Interviewer: The target is a RelE/ParE family toxin from a type II toxin-antitoxin system of Rhodospirillales: MKLVIESAALKALRKLPKADADALREKLKAFAADPYSKHGWAKAFAPGIGRIRHGDWRAIYRIDGGVLTVFVLKIGNRREIYR

The starting binder is a nanobody: QVQLQESGGGLVQAGGSLRLSCTTSGFSFIYSSDSWFRQAPGEEREFVGAIDWDEGITDYADSVKGRFTISRDNAKNTFYLQMNSLKTEDTAVYYCARLYIDYSFGVETVWGQGTQVTVSS

The predicted pose of the binder on its target:
Amino acid sequence: MKLVIESAALKALRKLPKADADALREKLKAFAADPYSKHGWAKAFAPGIGRIRHGDWRAIYRIDGGVLTVFVLKIGNRREIYR
Amino acid sequence: QVQLQESGGGLVQAGGSLRLSCTTSGFSFIYSSDSWFRQAPGEEREFVGAIDWDEGITDYADSVKGRFTISRDNAKNTFYLQMNSLKTEDTAVYYCARLYIDYSFGVETVWGQGTQVTVSS
Repeated sequence: MKLVIESAALKALRKLPKADADALREKLKAFAADPYSKHGWAKAFAPGIGRIRHGDWRAIYRIDGGVLTVFVLKIGNRREIYR
Repeated sequence: QVQLQESGGGLVQAGGSLRLSCTTSGFSFIYSSDSWFRQAPGEEREFVGAIDWDEGITDYADSVKGRFTISRDNAKNTFYLQMNSLKTEDTAVYYCARLYIDYSFGVETVWGQGTQVTVSS
């Protein structure tokens, strides 16, 4: 079942360096198209909650009503929460 | 009530070592990034390093790479900063911080009160 990526999640990626934003965007799209497939860069923490990883970046996700919401953060930066 | 408490600060001679601890309590989260920062008098607070809750991946400021190491002991709810080859420039108040995402998908950053590290020549 495909998920809809919340538009705020895609907008938040614009704040990242271009290469990191592009990589996370592609991973988010792949995850949303097939969230039940095994992805080496994705890990579930609880039903509908997990993370998508790229380098030092994490997209912490929640699935709610078929919609994928994320917070994007860089490990160690107290102000790099992007919505 | 969530809390962070630093310990292990003190006076040490240049070239020496010191280990800081950050004891955490009262947290319930799905993800955290645990960090050390420092602030010298008259300067802005500066990132030192961080470790993520999930895989333990670390990142460090260039000024401390190779000298400082962050680690954690989840059983003790504690993360650490091992500081080696200390320089007078490392003199600062050191703060631990936790950025976390709770089960309501809210995001918070919590800071400790700080511990003084003084490196004498």

Where do they meet?

Designer: On the target's strands and adjoining loops, where a basic cluster of Lys43, Arg51, Arg53 and Arg58 lies beside a hydrophobic surface including Phe45, Ile60, Phe71 and Leu73. Nanobody numbering here is sequential, and mutations always refer to the binder. All structures and outcomes are computed predictions, not laboratory measurements.

Interviewer: Binder Asp52, in CDR2, forms a salt bridge with target Arg58. Is D52R an upgrade or a downgrade?

Designer: A large predicted downgrade. The mutant has no reliable placement on the target, probably because a positive charge now faces Arg58. The starting design remains the baseline.

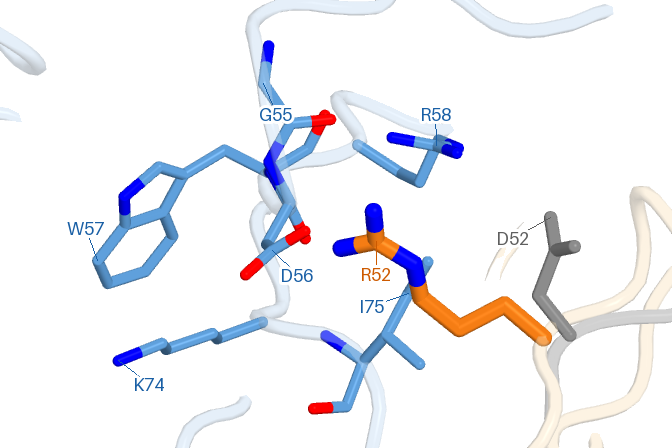
D52R overlaid on the baseline pose near target Arg58 and Ile75, with the old side chain gray, the new one orange and target residues blue. These views use one predicted model apiece and draw its polar contacts as dashes; the text follows the consensus of the predictions, so the two can differ.

Interviewer: Consider E108Y, at a CDR3 glutamate with no stable target contact. Does it raise, lower or preserve binding?

Designer: It lowers predicted binding and leaves the docking uncertain. The contacts don't explain why.

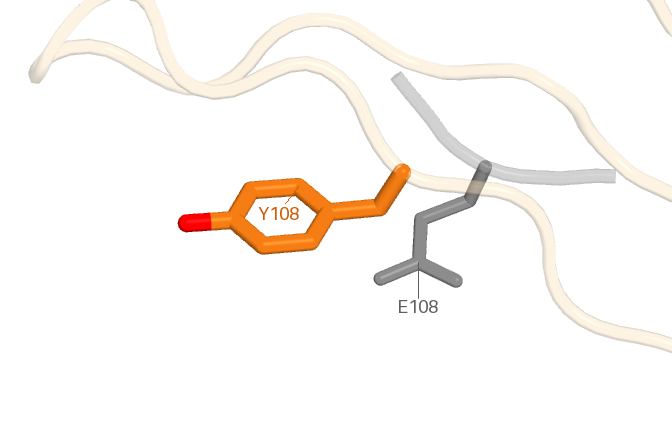
E108Y, with no target residue near enough to draw.

Interviewer: Binder Glu55, in CDR2, pairs with target Arg51, Arg53 and Arg58. How does E55G change affinity?

Designer: It is expected to lower it. No convincing complex emerges, presumably because glycine offers those arginines no countercharge and may loosen the loop.

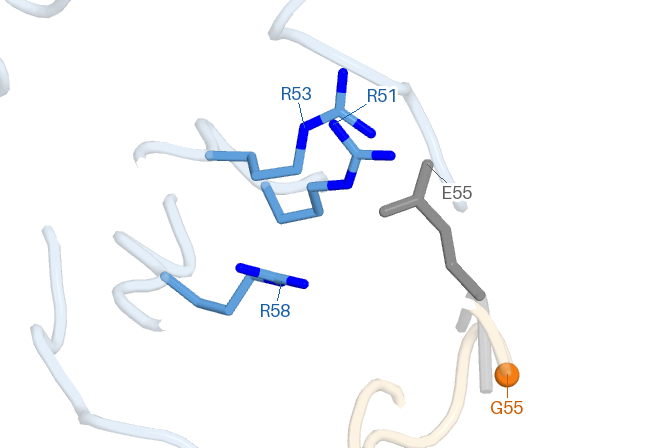
E55G overlaid on the baseline pose beside target Arg51, Arg53 and Arg58.

Interviewer: A50L/E55D shortens that glutamate and enlarges CDR2's Ala50, which touches target Ile75. Is binding preserved, improved or reduced?

Designer: Roughly preserved in the prediction, so the baseline stays. Leu50 meets target Gly76, while Asp55 keeps target Arg53 and Arg58 but loses Arg51. A shorter acid seems tolerable, at least alongside this leucine.

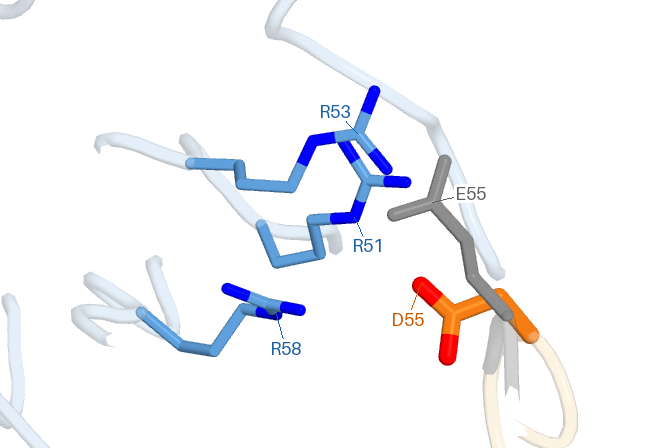
E55D with target Arg51, Arg53 and Arg58.

Interviewer: CDR2's Ile57 only grazes target Arg58 and Ile75. Is I57R an upgrade or a downgrade?

Designer: A predicted upgrade, and it becomes the baseline. Arg57 sits near target Arg58, normally an unfavorable pairing, while binder Phe105 gains contact with target Thr69. A small shift in seating might be responsible, but the local contacts don't explain the gain.

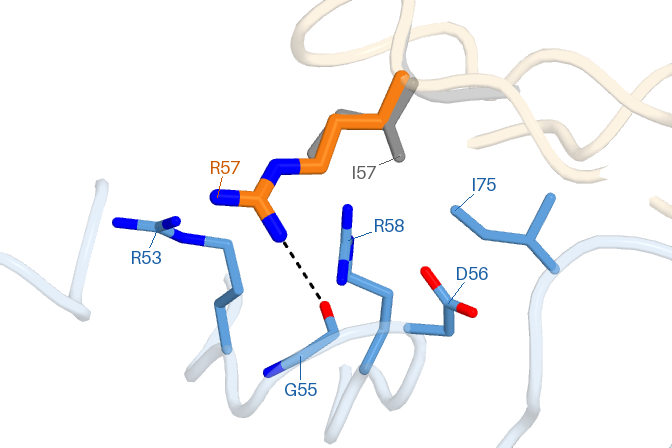
I57R among target Asp56, Arg58 and Ile75.

Interviewer: Consider D54S/R57T. It replaces that arginine near target Arg58, plus CDR2's Asp54, which bridges to target Lys43 and Arg51 and touches Phe45. What happens to binding?

Designer: Predicted binding falls sharply, with no dependable docking. Losing the aspartate's salt bridges is a plausible cause, though the two mutations can't be separated here.

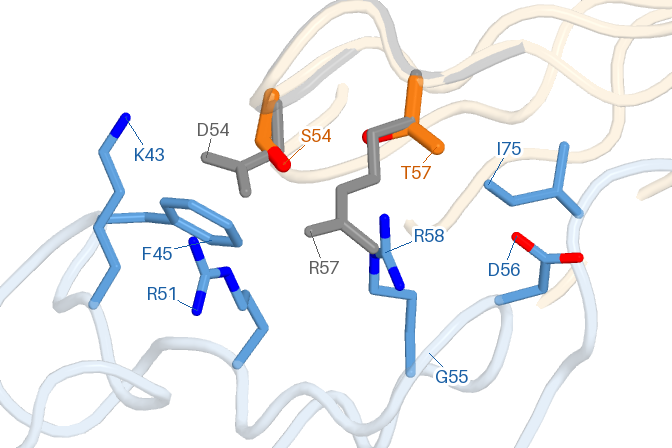
D54S/R57T overlaid on the baseline pose near target Lys43, Phe45, Arg51 and Arg58.

Interviewer: CDR3's Phe105 rests against target Ile60, Tyr61, Arg62, Thr69, Val70, Phe71 and Arg83, with a backbone hydrogen bond to Arg83. How does F105Y change affinity?

Designer: It is expected to lower it greatly, and the binder's position becomes uncertain. Tyrosine adds only a hydroxyl, which suggests this spot lacks room or a hydrogen-bond partner for it.

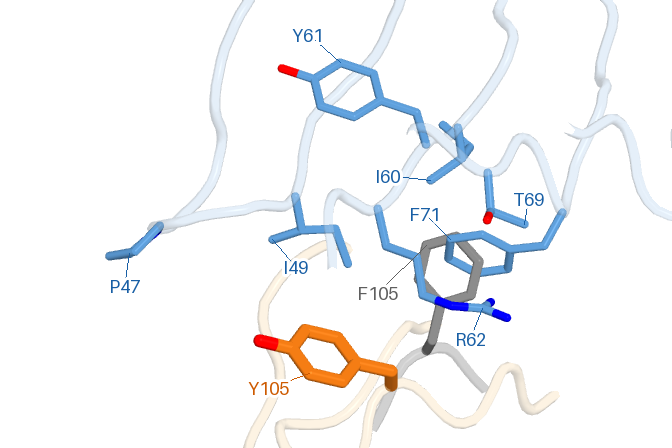
F105Y with target Ile60, Tyr61, Arg62 and Phe71.

Interviewer: I30V/F105Y combines that tyrosine with a trim to CDR1's Ile30, which touches target Ile49. Is binding preserved, improved or reduced?

Designer: Greatly reduced in the model, again without a credible complex. F105Y does this alone, so we learn little about the valine.

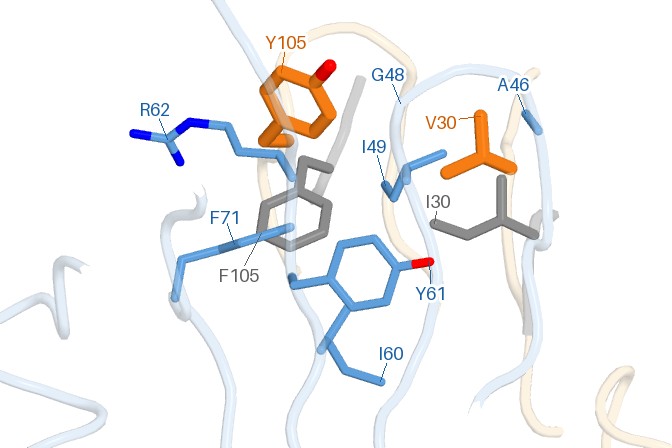
I30V/F105Y with target Ile49, Ile60, Arg62 and Phe71.

Interviewer: CDR2's Asp59 lies near another negative charge, target Asp56. Is D59N an upgrade or a downgrade?

Designer: A large predicted downgrade, with no settled orientation. Removing a repulsion would ordinarily help, so the contacts offer no explanation. Perhaps overall negative charge matters against this basic site.

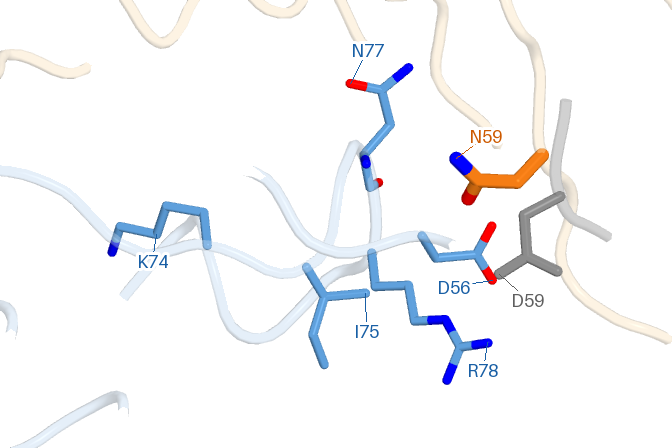
D59N near target Asp56, Lys74 and Arg78.

Interviewer: Consider Y31Q in CDR1, where the tyrosine lies against target Phe45, Arg58, Ile60 and Leu73. Does it raise, lower or preserve binding?

Designer: It lowers modelled binding steeply, and the complex is no longer well defined. Flexible, polar glutamine probably can't cover that largely hydrophobic patch as a ring does.

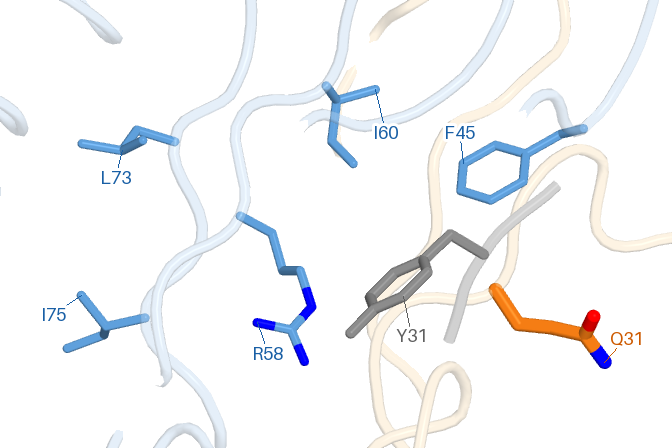
Y31Q with target Phe45, Arg58, Ile60 and Leu73.

Interviewer: Binder Asp52 currently pairs with target Arg58 and touches Ile75, while CDR3's Gly106 has no lasting contact. How does D52E/G106K change affinity?

Designer: It is expected to raise it, and both mutations join I57R in the baseline. Glu52 keeps target Ile75 but loses the salt bridge, Lys106 finds no steady partner, and binder Asp59 gains contact with target Gly76. Neither mutation can be credited alone. Since that bridge seems dispensable, D52R more likely suffers from added positive charge or bulk.

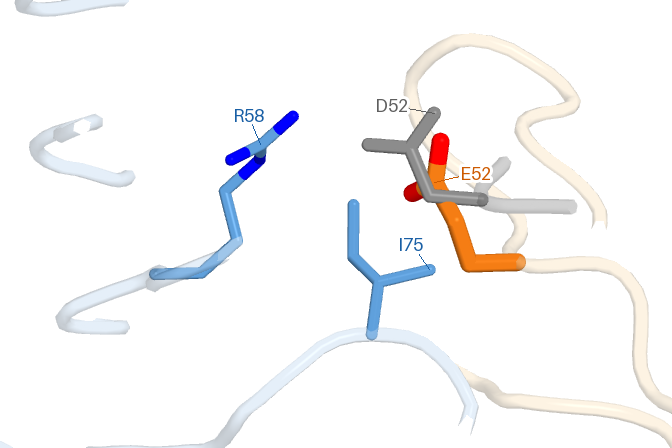
D52E beside target Arg58 and Ile75.

Interviewer: Binder Asp54 still bridges to target Lys43 and Arg51 and touches Phe45. Is binding preserved, improved or reduced following D54Q?

Designer: Predicted binding is much reduced, with no trustworthy placement. Glutamine can hydrogen-bond but, like serine, is neutral, which points to a need for negative charge here.

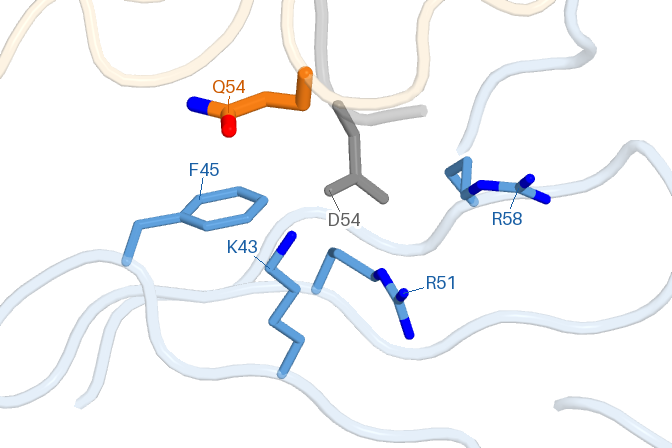
D54Q overlaid on the baseline pose near target Lys43, Phe45 and Arg51.

Interviewer: Binder Arg57 now forms a salt bridge with target Asp56, touches Ile75 and stays near Arg58. Is the reversion R57I an upgrade or a downgrade?

Designer: Neither; the prediction is a sideways move, so arginine stays. Isoleucine keeps only the Ile75 contact, and losing attraction and repulsion together may cancel out. Arginine's earlier advantage seems to depend on the surrounding sequence.

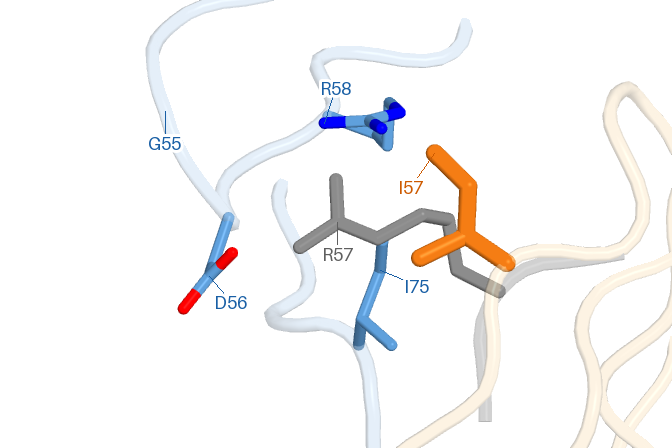
R57I with target Asp56, Arg58 and Ile75.

Interviewer: Consider D34W, at a CDR1 aspartate with no consistent target partner. Does it raise, lower or preserve binding?

Designer: It lowers computed binding. Tryptophan finds no partner either, and binder Asp59 loses target Gly76. The bulk may disturb the binding face indirectly.

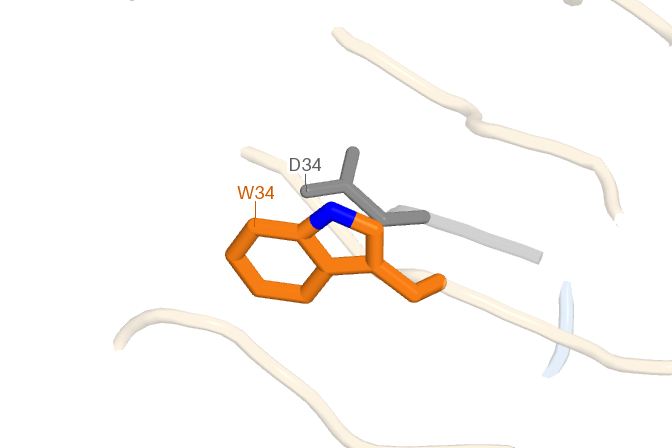
D34W, with no target residue within drawing range.

Interviewer: In CDR3, Leu99 touches target Ile81, and Phe105 covers target Ile60 to Arg62 and Thr69 to Phe71. How does L99S/F105Q change affinity?

Designer: Expected affinity drops a long way, and no clear binding mode remains. Making both side chains polar probably sacrifices hydrophobic burial, though each one's share is unknown.

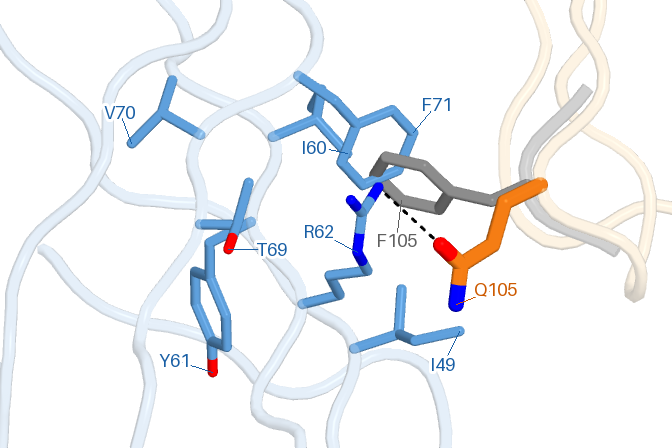
F105Q among target Ile60, Tyr61, Arg62 and Phe71.

Interviewer: Binder Glu55 still pairs with target Arg51, Arg53 and Arg58. Is binding preserved, improved or reduced following E55F?

Designer: Heavily reduced in the prediction, with the docking unresolved. Aromatic rings can stack with arginine, but that appears to be no substitute for an acid here.

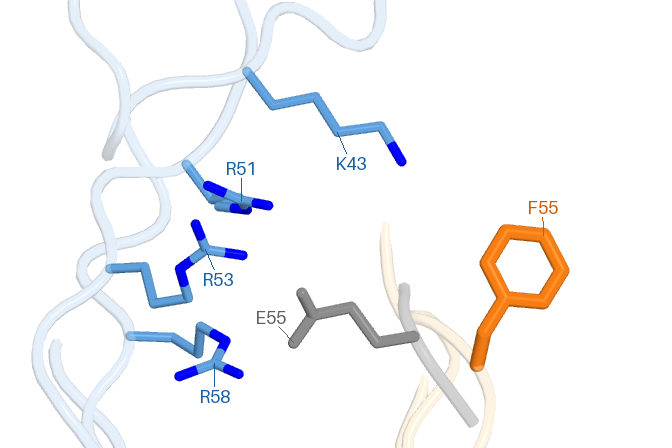
E55F overlaid on the baseline pose near target Arg51, Arg53 and Arg58.

Interviewer: CDR2's Ile51 makes no persistent target contact. Is I51Y an upgrade or a downgrade?

Designer: A predicted downgrade. Tyrosine adds no stable contact, and binder Trp53 loses its hold on target Phe45. Position 51 usually faces into a nanobody, so a larger residue may distort the loop.

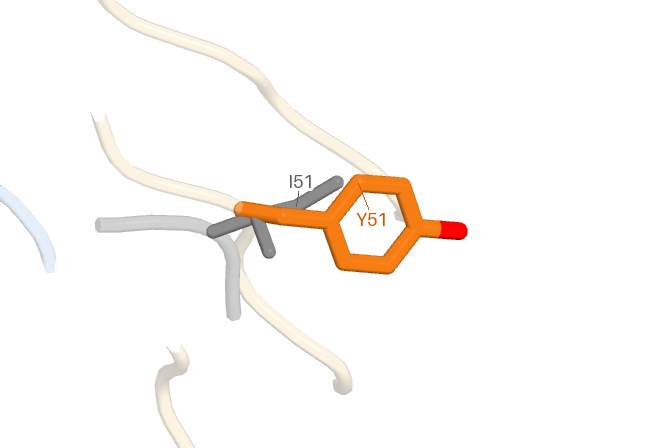
I51Y, with no target residue close enough to show.

Interviewer: Consider S33I in CDR1. The serine hydrogen-bonds to target Gly76's backbone in the starting design but has no steady contact in this baseline. Does binding rise, fall or hold?

Designer: Predicted binding rises greatly, and S33I enters the baseline. Ile33 rests against target Leu73, which binder Tyr31 also touches. It likely extends the hydrophobic contact where serine contributes little.

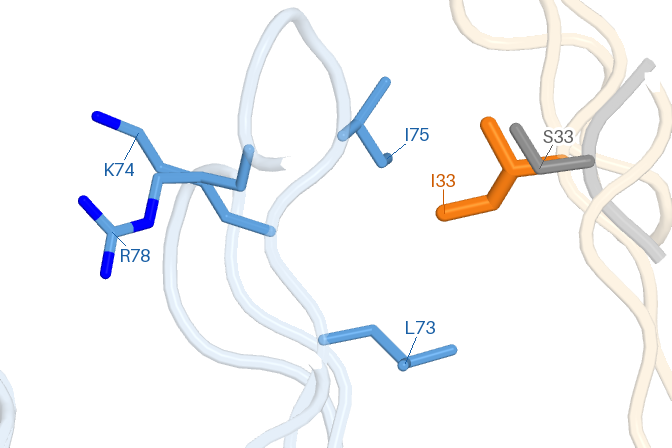
S33I with target Leu73, Lys74, Ile75 and Arg78.

Interviewer: In CDR2, Trp53 touches target Phe45, while Glu55 lies along target Arg53 and pairs with it, Arg51 and Arg58. How does W53I/E55Q change affinity?

Designer: It is expected to lower it severely, leaving no reliable complex. Lost charge would fit the other position 55 mutants, but removing the tryptophan ring may also contribute.

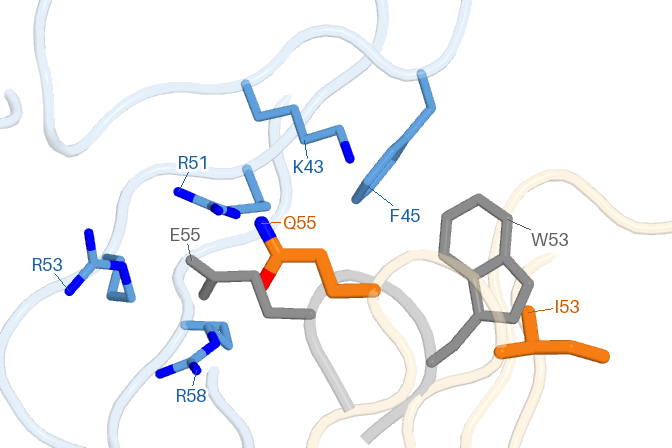
W53I/E55Q overlaid on the baseline pose near target Phe45, Arg51, Arg53 and Arg58.

Interviewer: Which design comes out best?

Designer: S33I/D52E/I57R/G106K, which has a confidently modelled interface and is predicted to bind far better than the start: QVQLQESGGGLVQAGGSLRLSCTTSGFSFIYSIDSWFRQAPGEEREFVGAIEWDEGRTDYADSVKGRFTISRDNAKNTFYLQMNSLKTEDTAVYYCARLYIDYSFKVETVWGQGTQVTVSS

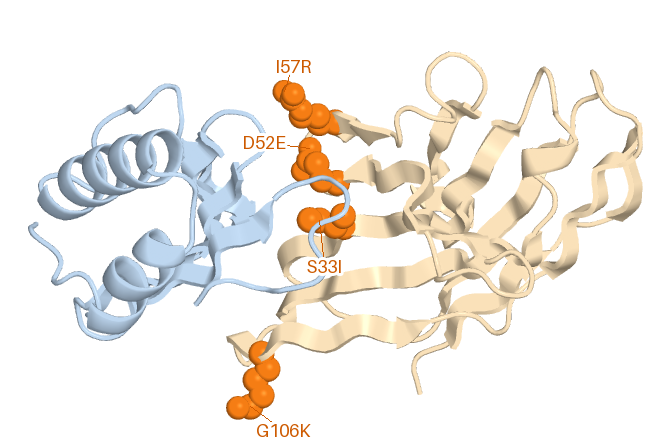
The final complex, with the target pale blue, the binder pale orange and side chains that differ from the start as orange spheres.

Interviewer: What does this target want from a binder?

Designer: The predictions favor acids facing its basic cluster: binder Asp54 against target Lys43 and Arg51, and glutamate, or possibly aspartate, at binder position 55 against the arginines. They also favor keeping binder Asp59 and an acid at 52, while 57 accepts arginine or isoleucine.

On the hydrophobic surface, they favor binder Tyr31 over target Phe45, Ile60 and Leu73, binder Ile33 against target Leu73, and binder Phe105 by target Ile60 and Phe71. The binder's Trp53, Leu99, Ile101 and Val107 add to that coverage, though their individual contributions aren't isolated.

They disfavor neutralizing or reversing those acids, replacing the ring at binder position 31 with glutamine, and adding polarity at 105, even a hydroxyl. They also disfavor large aromatics at binder positions 34, 51 and 108, so a residue without target contacts is not necessarily free to change.